The target is the Clp protease N-terminal domain-containing protein from Streptomyces acidiscabies.

Target sequence: MSEDAVRDVARSIAEARSAGHGEVSAVHVLLSIARHRGTARSLLDAAGADYETVRAALVAGEGGRLGRELPWSREMETILHLSQSLTRKYFNSTHLLGLILDHDEGCVVLLEGCGVQVAALRAAVAAELG

Starting nanobody, numbered sequentially along the chain: QVQLQESGGGLVQAGGSLRLSCAGSGRTSSIYWMAWFRQAPGKEREFVSSIFISTGTTVYRDSVKGRFTIARDNAANAVYLQMNSLKPEDTAVYYCAAGVDYYKGRYWGQGTQVTVSS

Predicted complex (target, then binder):
Amino acid sequence: MSEDAVRDVARSIAEARSAGHGEVSAVHVLLSIARHRGTARSLLDAAGADYETVRAALVAGEGGRLGRELPWSREMETILHLSQSLTRKYFNSTHLLGLILDHDEGCVVLLEGCGVQVAALRAAVAAELG
Amino acid sequence: QVQLQESGGGLVQAGGSLRLSCAGSGRTSSIYWMAWFRQAPGKEREFVSSIFISTGTTVYRDSVKGRFTIARDNAANAVYLQMNSLKPEDTAVYYCAAGVDYYKGRYWGQGTQVTVSS
């Protein structure tokens, strides 16, 4: 994984804690992508899924667990495995966004509620990755 | 399985108001969001507004912000769209939609015509 993809995965932990969630899932990676400058954020912005909109749609959890490591969701474990197993060259946050759209149904439903045409976003991701 | 029925469309003069309603039936407890989309002749269907059921978060297309309000009707498992300051470019068929967490899909109503005359 490139530096930006590693950073988005690492920063997703803080997004999960901020939401009071007991696990780190693909939506928290999506929030990290939306928060930080880059091609993947630009694709989300163009689709209408900016950080504030996605974060406001997220259901808050029961509260933080100080000092505990948060587990990955099952879907996020699959995404991380695929990012390491399928990539032979450069893997960046745009590739990570593509995997999220393909493997995390919760993110897709959330994005649709935000007004995103997910098929169009998926196509824009594919076009960027050439 | 969710069924959606729109009502409240009609003909109105520019500057006027209409209120659309969407009643849901079936397995409504699994609904994550309800939304309004619209489609004008010769154009693609476009998002207008949505409300996330658990959080109450609302989302609006920029061109309708400040003019349209989406809200949930607590008594009737329904949402409505209050449309004020209507313009001829708001003329379209308006569709209610609902998204569910567990089914990876959207459910659509039949649509209701809104016509704004100049």
């Amino acid at each position: 994984m490139s530096e930006d993809a590693v950073r988005d995965v690492a920063r997703s932990i803080a997004e999960a804690r901020s939401a009071g969630h007991g696990e780190v899932s693909a939506v928290h990676v999506l929030l990290s992508i939306a928060r930080h400058r880059g091609t993947a954020r630009s694709l989300l912005d163009a689709a209408g899924a900016d950080y504030e909109t996605v974060r406001a749609a997220l259901v808050a959890g029961e509260g933080g667990r100080l000092g505990r490591e948060l587990p990955w969701s099952r879907e996020m474990e699959t995404i991380l495995h695929l990012s390491q197993s399928l990539t032979r060259k450069y893997f960046n946050s745009t590739h990570l966004l593509g995997l999220i759209l393909d493997h995390d149904e919760g993110c897709v439903v959330l994005l649709e509620g935000c007004g995103v045409q997910v098929a169009a976003l998926r196509a824009a991701v594919a076009a960027e990755l050439g | 399985q969710v069924q959606l029925q729109e009502s409240g469309g009609g003909l109105v003069q520019a500057g006027g108001s209409l209120r659309l309603s969407c009643a849901g039936s079936g397995r409504t407890s699994s609904i994550y969001w309800m939304a309004w989309f619209r489609q004008a002749p010769g154009k693609e269907r476009e998002f207008v507004s949505s409300i996330f059921i658990s959080t109450g978060t609302t989302v609006y297309r920029d061109s309708v912000k400040g003019r349209f309000t989406i809200a949930r009707d607590n008594a009737a498992n329904a949402v409505y769209l209050q449309m004020n300051s209507l313009k001829p470019e708001d003329t379209a068929v308006y569709y209610c939609a609902a998204g569910v967490d567990y089914y990876k899909g959207r459910y659509w109503g039949q649509g209701t015509q809104v016509t704004v005359s100049s």

All structures and outcomes here are computed rather than measured, with each mutation judged at the interface of a predicted complex.

Round 1 makes Tyr102Lys in CDR3, and the variant underperforms the starting design in silico. The tyrosine has no steady contact with the target at this stage, yet with lysine the nanobody cannot be placed with confidence. The contacts do not explain why exchanging an aromatic ring for a flexible, charged chain matters here. Tyr102 stays.

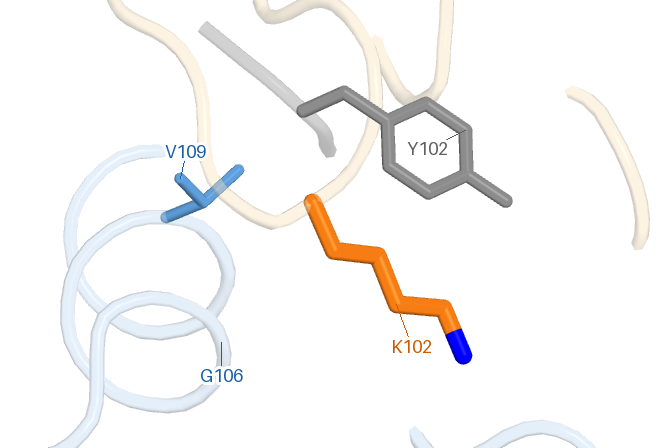
Tyr102Lys overlaid on the earlier pose, with the old side chain in gray, the new one in orange, and target Gly106 and Val109 in blue. Each close-up shows one of several predicted models, with close polar atoms joined by dashes; the text counts only contacts that most of the models share.

Round 2 tries Gly99Ala, also in CDR3, which is strongly disfavored by the calculation. Gly99 makes no consistent target contact, but adding a methyl group leaves the binding mode uncertain. The loop may need the small size or backbone freedom of glycine, so the starting design remains the best so far.

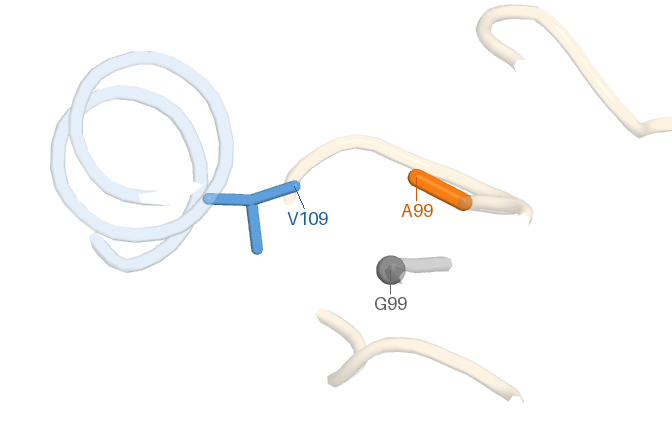
Gly99Ala, shown with target Val109.

In round 3, the CDR1 mutation Tyr32Phe is predicted to stabilize the complex. Both rings pack against target Leu110, so the partner is unchanged and only the hydroxyl is gone. A wholly nonpolar ring probably suits the leucine better, since that side chain offers a hydroxyl no hydrogen bond. Phe32 is carried forward.

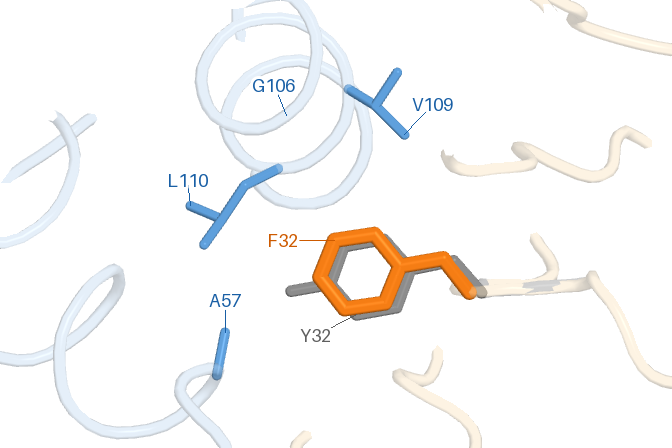
Tyr32Phe among target Ala57, Gly106, Val109 and Leu110.

Round 4 introduces Val59His in the binder's CDR2 and performs about the same in silico as the best design so far. Histidine rests against target Cys114 just as valine does, while nearby binder Thr57 loses its packing against target Ala56. The position seems to have room for a larger, more polar side chain without profiting from it. Valine is retained.

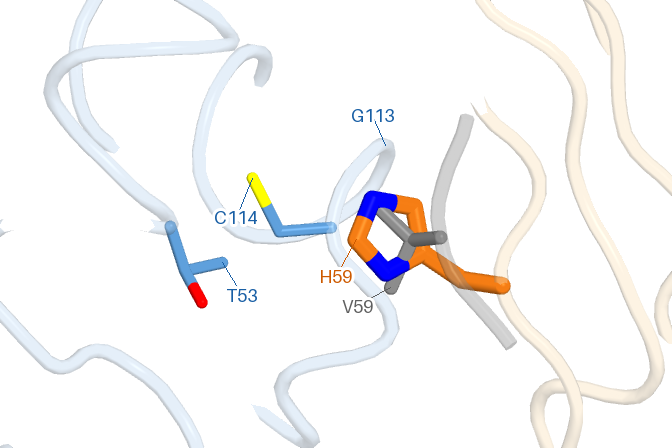
Binder Val59His with target Thr53, Gly113 and Cys114.

Round 5 tests Phe52Tyr in CDR2, and the mutation is predicted to destabilize the complex severely. Phe52 lies against target Ala57, Gly113 and Cys114, spanning two helical segments, whereas the tyrosine variant has no reliable placement. These small residues form a largely nonpolar patch, where an added hydroxyl may be crowded or buried without a partner. Phe52 is kept.

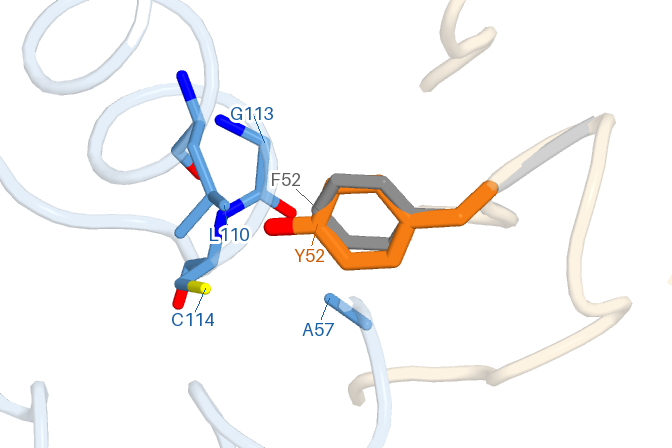
Phe52Tyr superimposed on the earlier pose, with target Ala57, Leu110, Gly113 and Cys114.

Round 6 combines Val59Pro/Val100Ala, which underperforms by a wide margin in silico. Before the change, binder Val59 meets target Cys114 and Val100 in CDR3 only grazes target Val109. Afterward the model gives no trustworthy arrangement of the two proteins. Proline could distort the strand leaving CDR2, and alanine could deprive CDR3 of some support, but their effects cannot be separated. Neither is adopted.

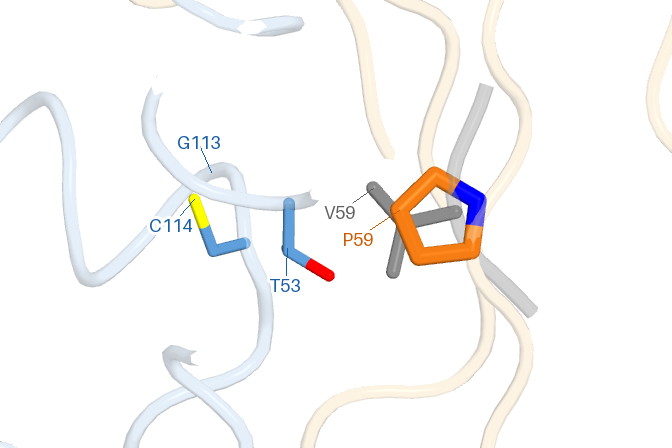
Binder Val59Pro, shown with target Thr53, Gly113 and Cys114.

Round 7 pairs two CDR3 mutations, Tyr103Leu/Lys104Ser, and the calculation favors the result. Position 103 has no steady target contact as either tyrosine or leucine. Lys104 lies against target Glu105, and the shorter serine gives up that contact in this model. The contacts therefore do not account for the gain, which might come from a change in how the loop sits. Both mutations join Phe32 in the best design so far, with no way to credit one over the other.

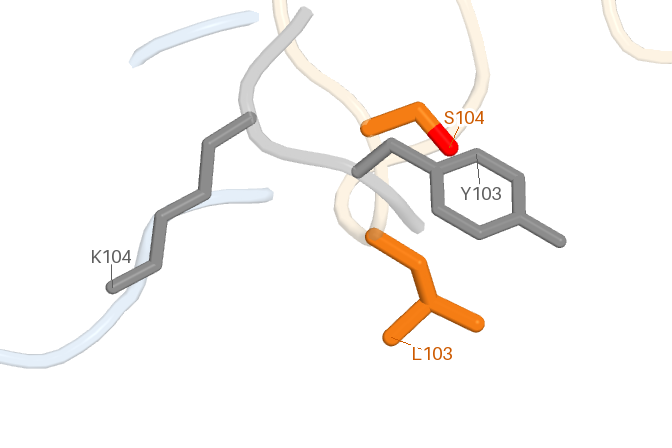
Tyr103Leu/Lys104Ser with the old binder overlaid on the new pose and no target residue near enough to draw.

In round 8, Phe32Tyr/Arg106Leu is heavily disfavored by the calculation. In the best design so far, Phe32 contacts target Leu110, and Arg106 in CDR3 both packs against target Glu112 and forms a salt bridge with it. The variant cannot be positioned reliably. Restoring the hydroxyl reverses the gain of round 3, and leucine cannot pair with a carboxylate. Because the starting design has a defined interface with Tyr32, loss of the arginine is a plausible contributor, though it is not tested alone. Both mutations are dropped.

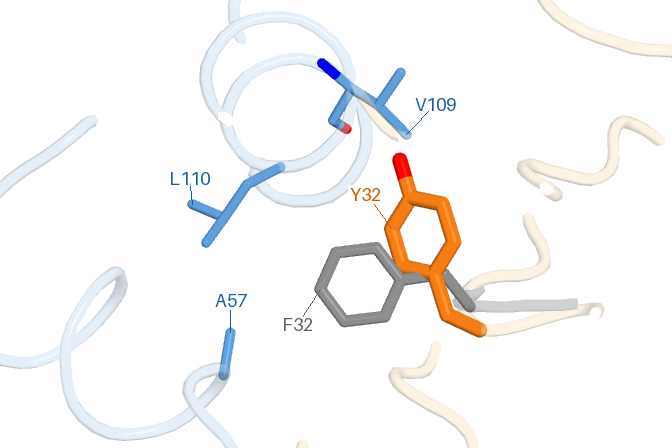
Phe32Tyr placed on the earlier pose, with target Ala57, Val109 and Leu110.

Round 9 makes Gly99Asn/Tyr102Trp, a pair predicted to destabilize the complex greatly. By now binder Gly99 brushes target Val109, and binder Tyr102 rests on target Gly106. With both CDR3 residues enlarged, no clear binding mode emerges. The result fits the suggestion from round 2 that position 99 has little room for a side chain, although the bulkier tryptophan could also be responsible. The design is left as it was.

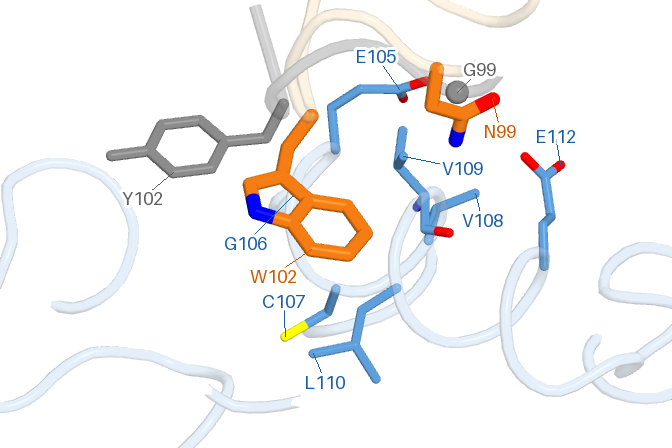
Gly99Asn/Tyr102Trp overlaid on the earlier pose, beside target Glu105 through Leu110 and Glu112.

Round 10 tries Phe32Tyr/Phe52Pro and falls far short of the best design so far in silico. Phe32 covers target Leu110, Phe52 covers target Ala57, Gly113 and Cys114, and the variant yields no dependable model of the interface. Proline has no broad aromatic face to offer and may also bend CDR2, while tyrosine is already the less favored ring at position 32. The share of each in the loss is unknown, and both phenylalanines stay.

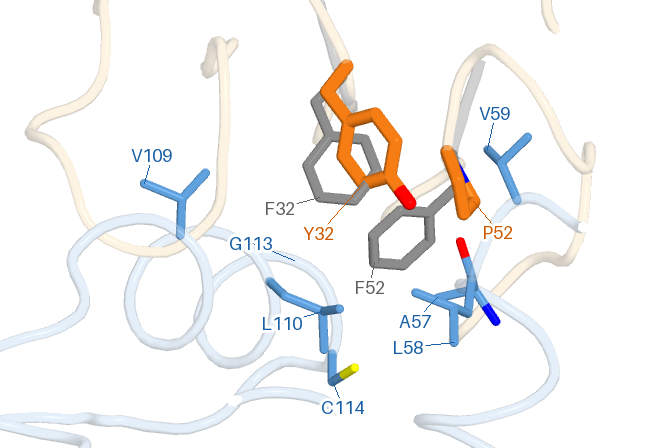
Phe32Tyr/Phe52Pro on the earlier pose, with target residues including Ala57, Leu110, Gly113 and Cys114.

Round 11 brings Thr55Ala/Arg106Leu, which the calculation strongly disfavors. Thr55 in CDR2 sits against target Val59, and binder Arg106 pairs with target Glu112. Shortening the first and removing the charge of the second leaves the nanobody's placement in doubt. Arg106Leu is common to this loss and that of round 8, which adds to the suspicion that the salt bridge matters, but a second mutation clouds each case. Neither change is kept.

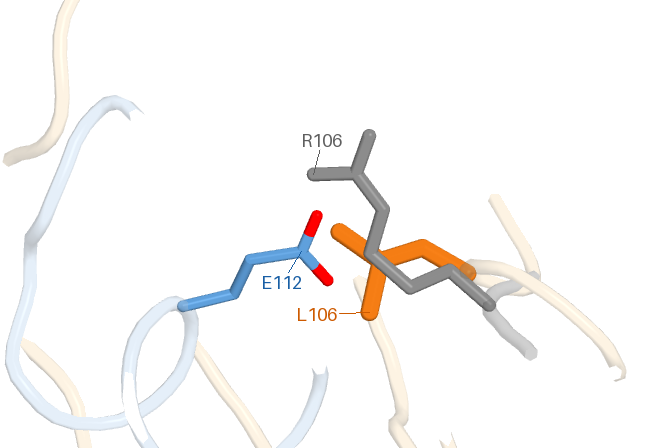
Arg106Leu superimposed on the earlier pose, with target Glu112.

In round 12, Phe32Asn is predicted to destabilize the complex sharply. The ring that lies against target Leu110 gives way to a small polar amide, and the prediction no longer settles on a convincing complex. Together with round 3, this suggests that position 32 needs nonpolar surface: phenylalanine is preferred both to its hydroxylated relative and to a shorter polar residue. Phe32 remains.

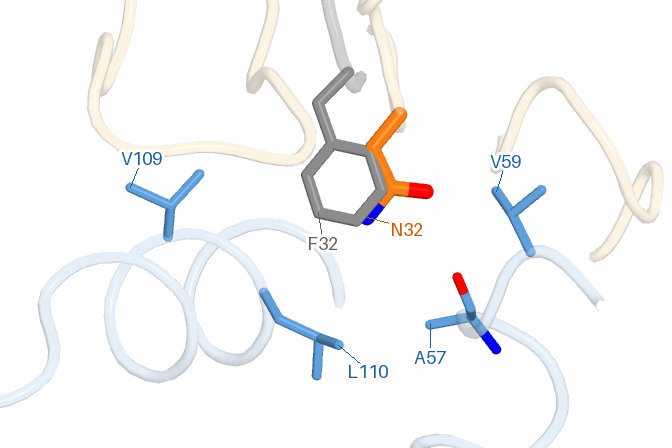
Phe32Asn with target Ala57, Val59, Val109 and Leu110.

Round 13 tests Ser50Glu/Arg106Thr, and the variant underperforms badly in silico. Ser50 in CDR2 hydrogen bonds to the backbone of target Gly113, and binder Arg106 holds its salt bridge to target Glu112. The variant's pose is too uncertain for new contacts to be read. Glutamate may be too long for the place serine fills, and both mutations make the binder more negative near an acidic target residue. Either effect could contribute, and the pair is discarded.

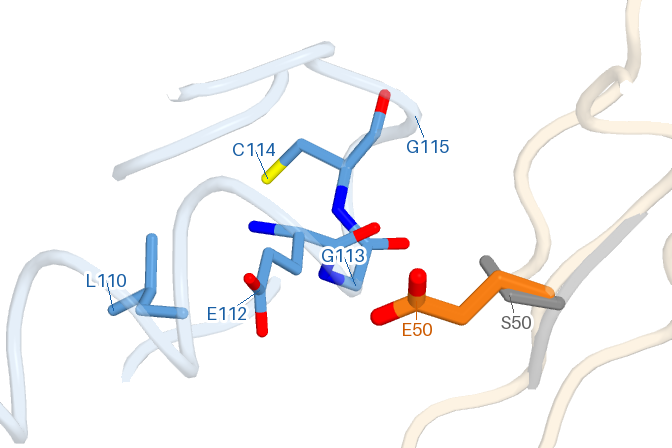
Ser50Glu overlaid on the earlier pose, with target Leu110 and Glu112 through Gly115.

Round 14 makes Tyr102Met, which is disfavored by the calculation to a large degree. The tyrosine packs against target Gly106, while the methionine variant finds no well-defined position on the target. A glycine in a helix leaves a shallow surface that a flat ring can cover, and a flexible chain may do this poorly. Lysine also loses in round 1, before that contact is steady, so the tyrosine may help shape CDR3 as well. It is retained.

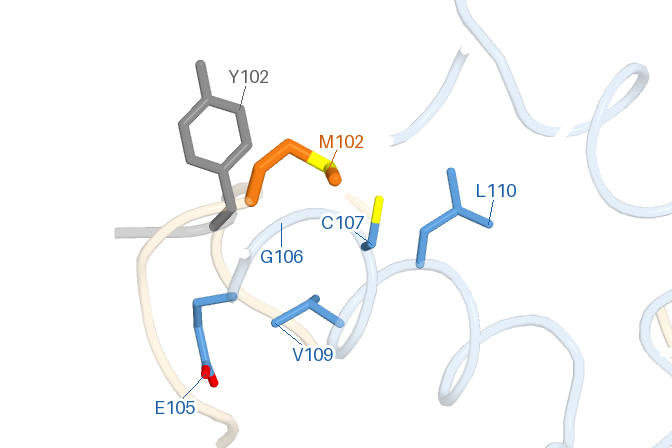
Tyr102Met on the earlier pose, with target Glu105, Gly106, Cys107, Val109 and Leu110.

Round 15 introduces Thr57Leu in CDR2, and the variant outperforms the best design so far in silico. Going into this round, binder Thr57 packs against target Ala56 and hydrogen bonds to its backbone. Leucine gives up that bond and lies across both target Ala56 and Ala57. Elsewhere, binder Arg106 gains a salt bridge to target Glu105. Broader nonpolar cover of the alanines, perhaps helped by the new charge pair, appears to outweigh the lost hydrogen bond. Leu57 is carried forward.

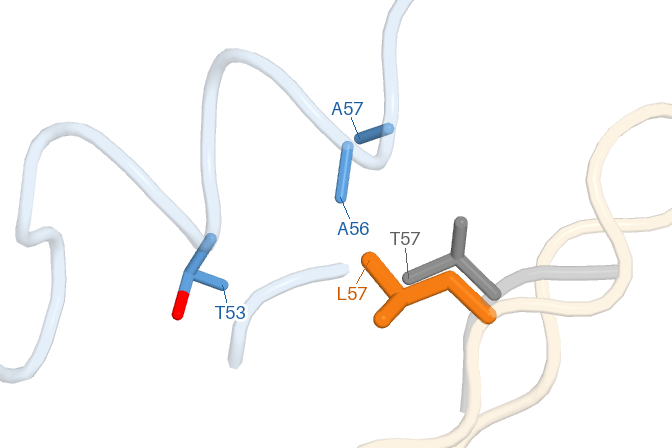
Thr57Leu beside target Thr53, Ala56 and Ala57.

Round 16 tries Phe52Trp/Val100Trp, and a large destabilization of the complex is predicted. Binder Phe52 fits against target Ala57, Gly113 and Cys114, and binder Val100 just reaches target Val109. With tryptophan at both sites, the model cannot confidently seat the nanobody. Excess bulk is a reasonable inference, especially as even tyrosine is poorly tolerated at position 52, but neither mutation is isolated. Both are set aside.

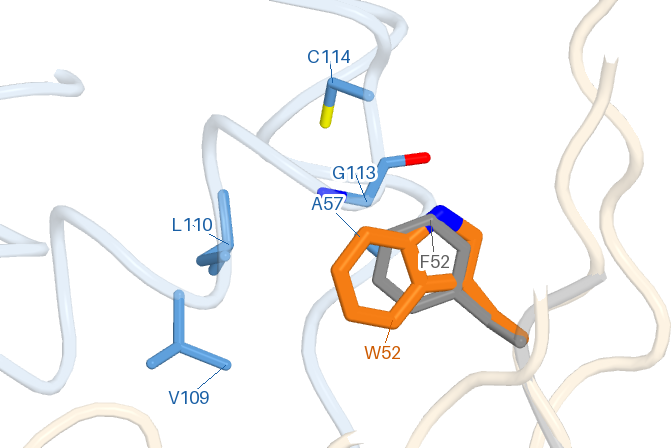
Phe52Trp superimposed on the earlier pose, with target Ala57, Val109, Leu110, Gly113 and Cys114.

The best design overall is that of round 15, carrying Tyr32Phe/Thr57Leu/Tyr103Leu/Lys104Ser. It far outperforms the starting nanobody in silico, and its interface is predicted with moderate confidence.

Final sequence: QVQLQESGGGLVQAGGSLRLSCAGSGRTSSIFWMAWFRQAPGKEREFVSSIFISTGLTVYRDSVKGRFTIARDNAANAVYLQMNSLKPEDTAVYYCAAGVDYLSGRYWGQGTQVTVSS

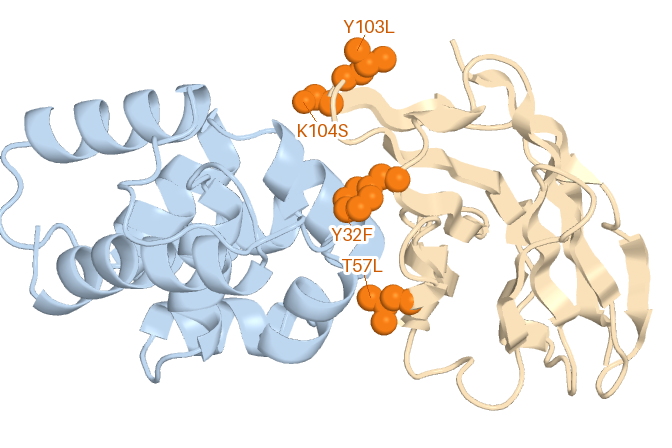
The whole final complex, with the target in pale blue, the binder in pale orange and the side chains that differ from the start as orange spheres.

Against this target, the predictions favor a binder that lays nonpolar side chains over target Val109, Leu110, Gly113 and Cys114 and the neighboring Ala56 and Ala57. The clearest preferences are for phenylalanine at binder position 32 against Leu110, phenylalanine at 52 across the two helical segments, and leucine at 57 over the alanines. Around them, binder Phe47 meets target Gly115, binder Thr55 meets target Val59, and binder Val59 meets target Cys114, where histidine does about as well.

Polar contacts complete the modelled interface. Binder Trp33 hydrogen bonds to the backbone of target Val109 while packing against Val109, Glu112 and Gly113, and binder Ser50 bonds to the backbone of target Gly113. Binder Arg106 forms salt bridges with target Glu105 and Glu112, which argues for a long, positive side chain there. The case for these residues rests mainly on the structure, since Trp33 is never varied and the other two change only alongside another mutation. In CDR3, the calculation also favors glycine at 99, tyrosine at 102 and the Leu103/Ser104 pair, whose serine touches target Glu105 in the final model.

The predictions disfavor added polarity at binder positions 32 and 52, even a methyl group at 99, and flexible replacements for the ring at 102. On the weaker evidence of paired mutations, they also argue against proline at 52 or 59, tryptophan at 52 and 100 together, glutamate at 50 and loss of the positive charge at 106.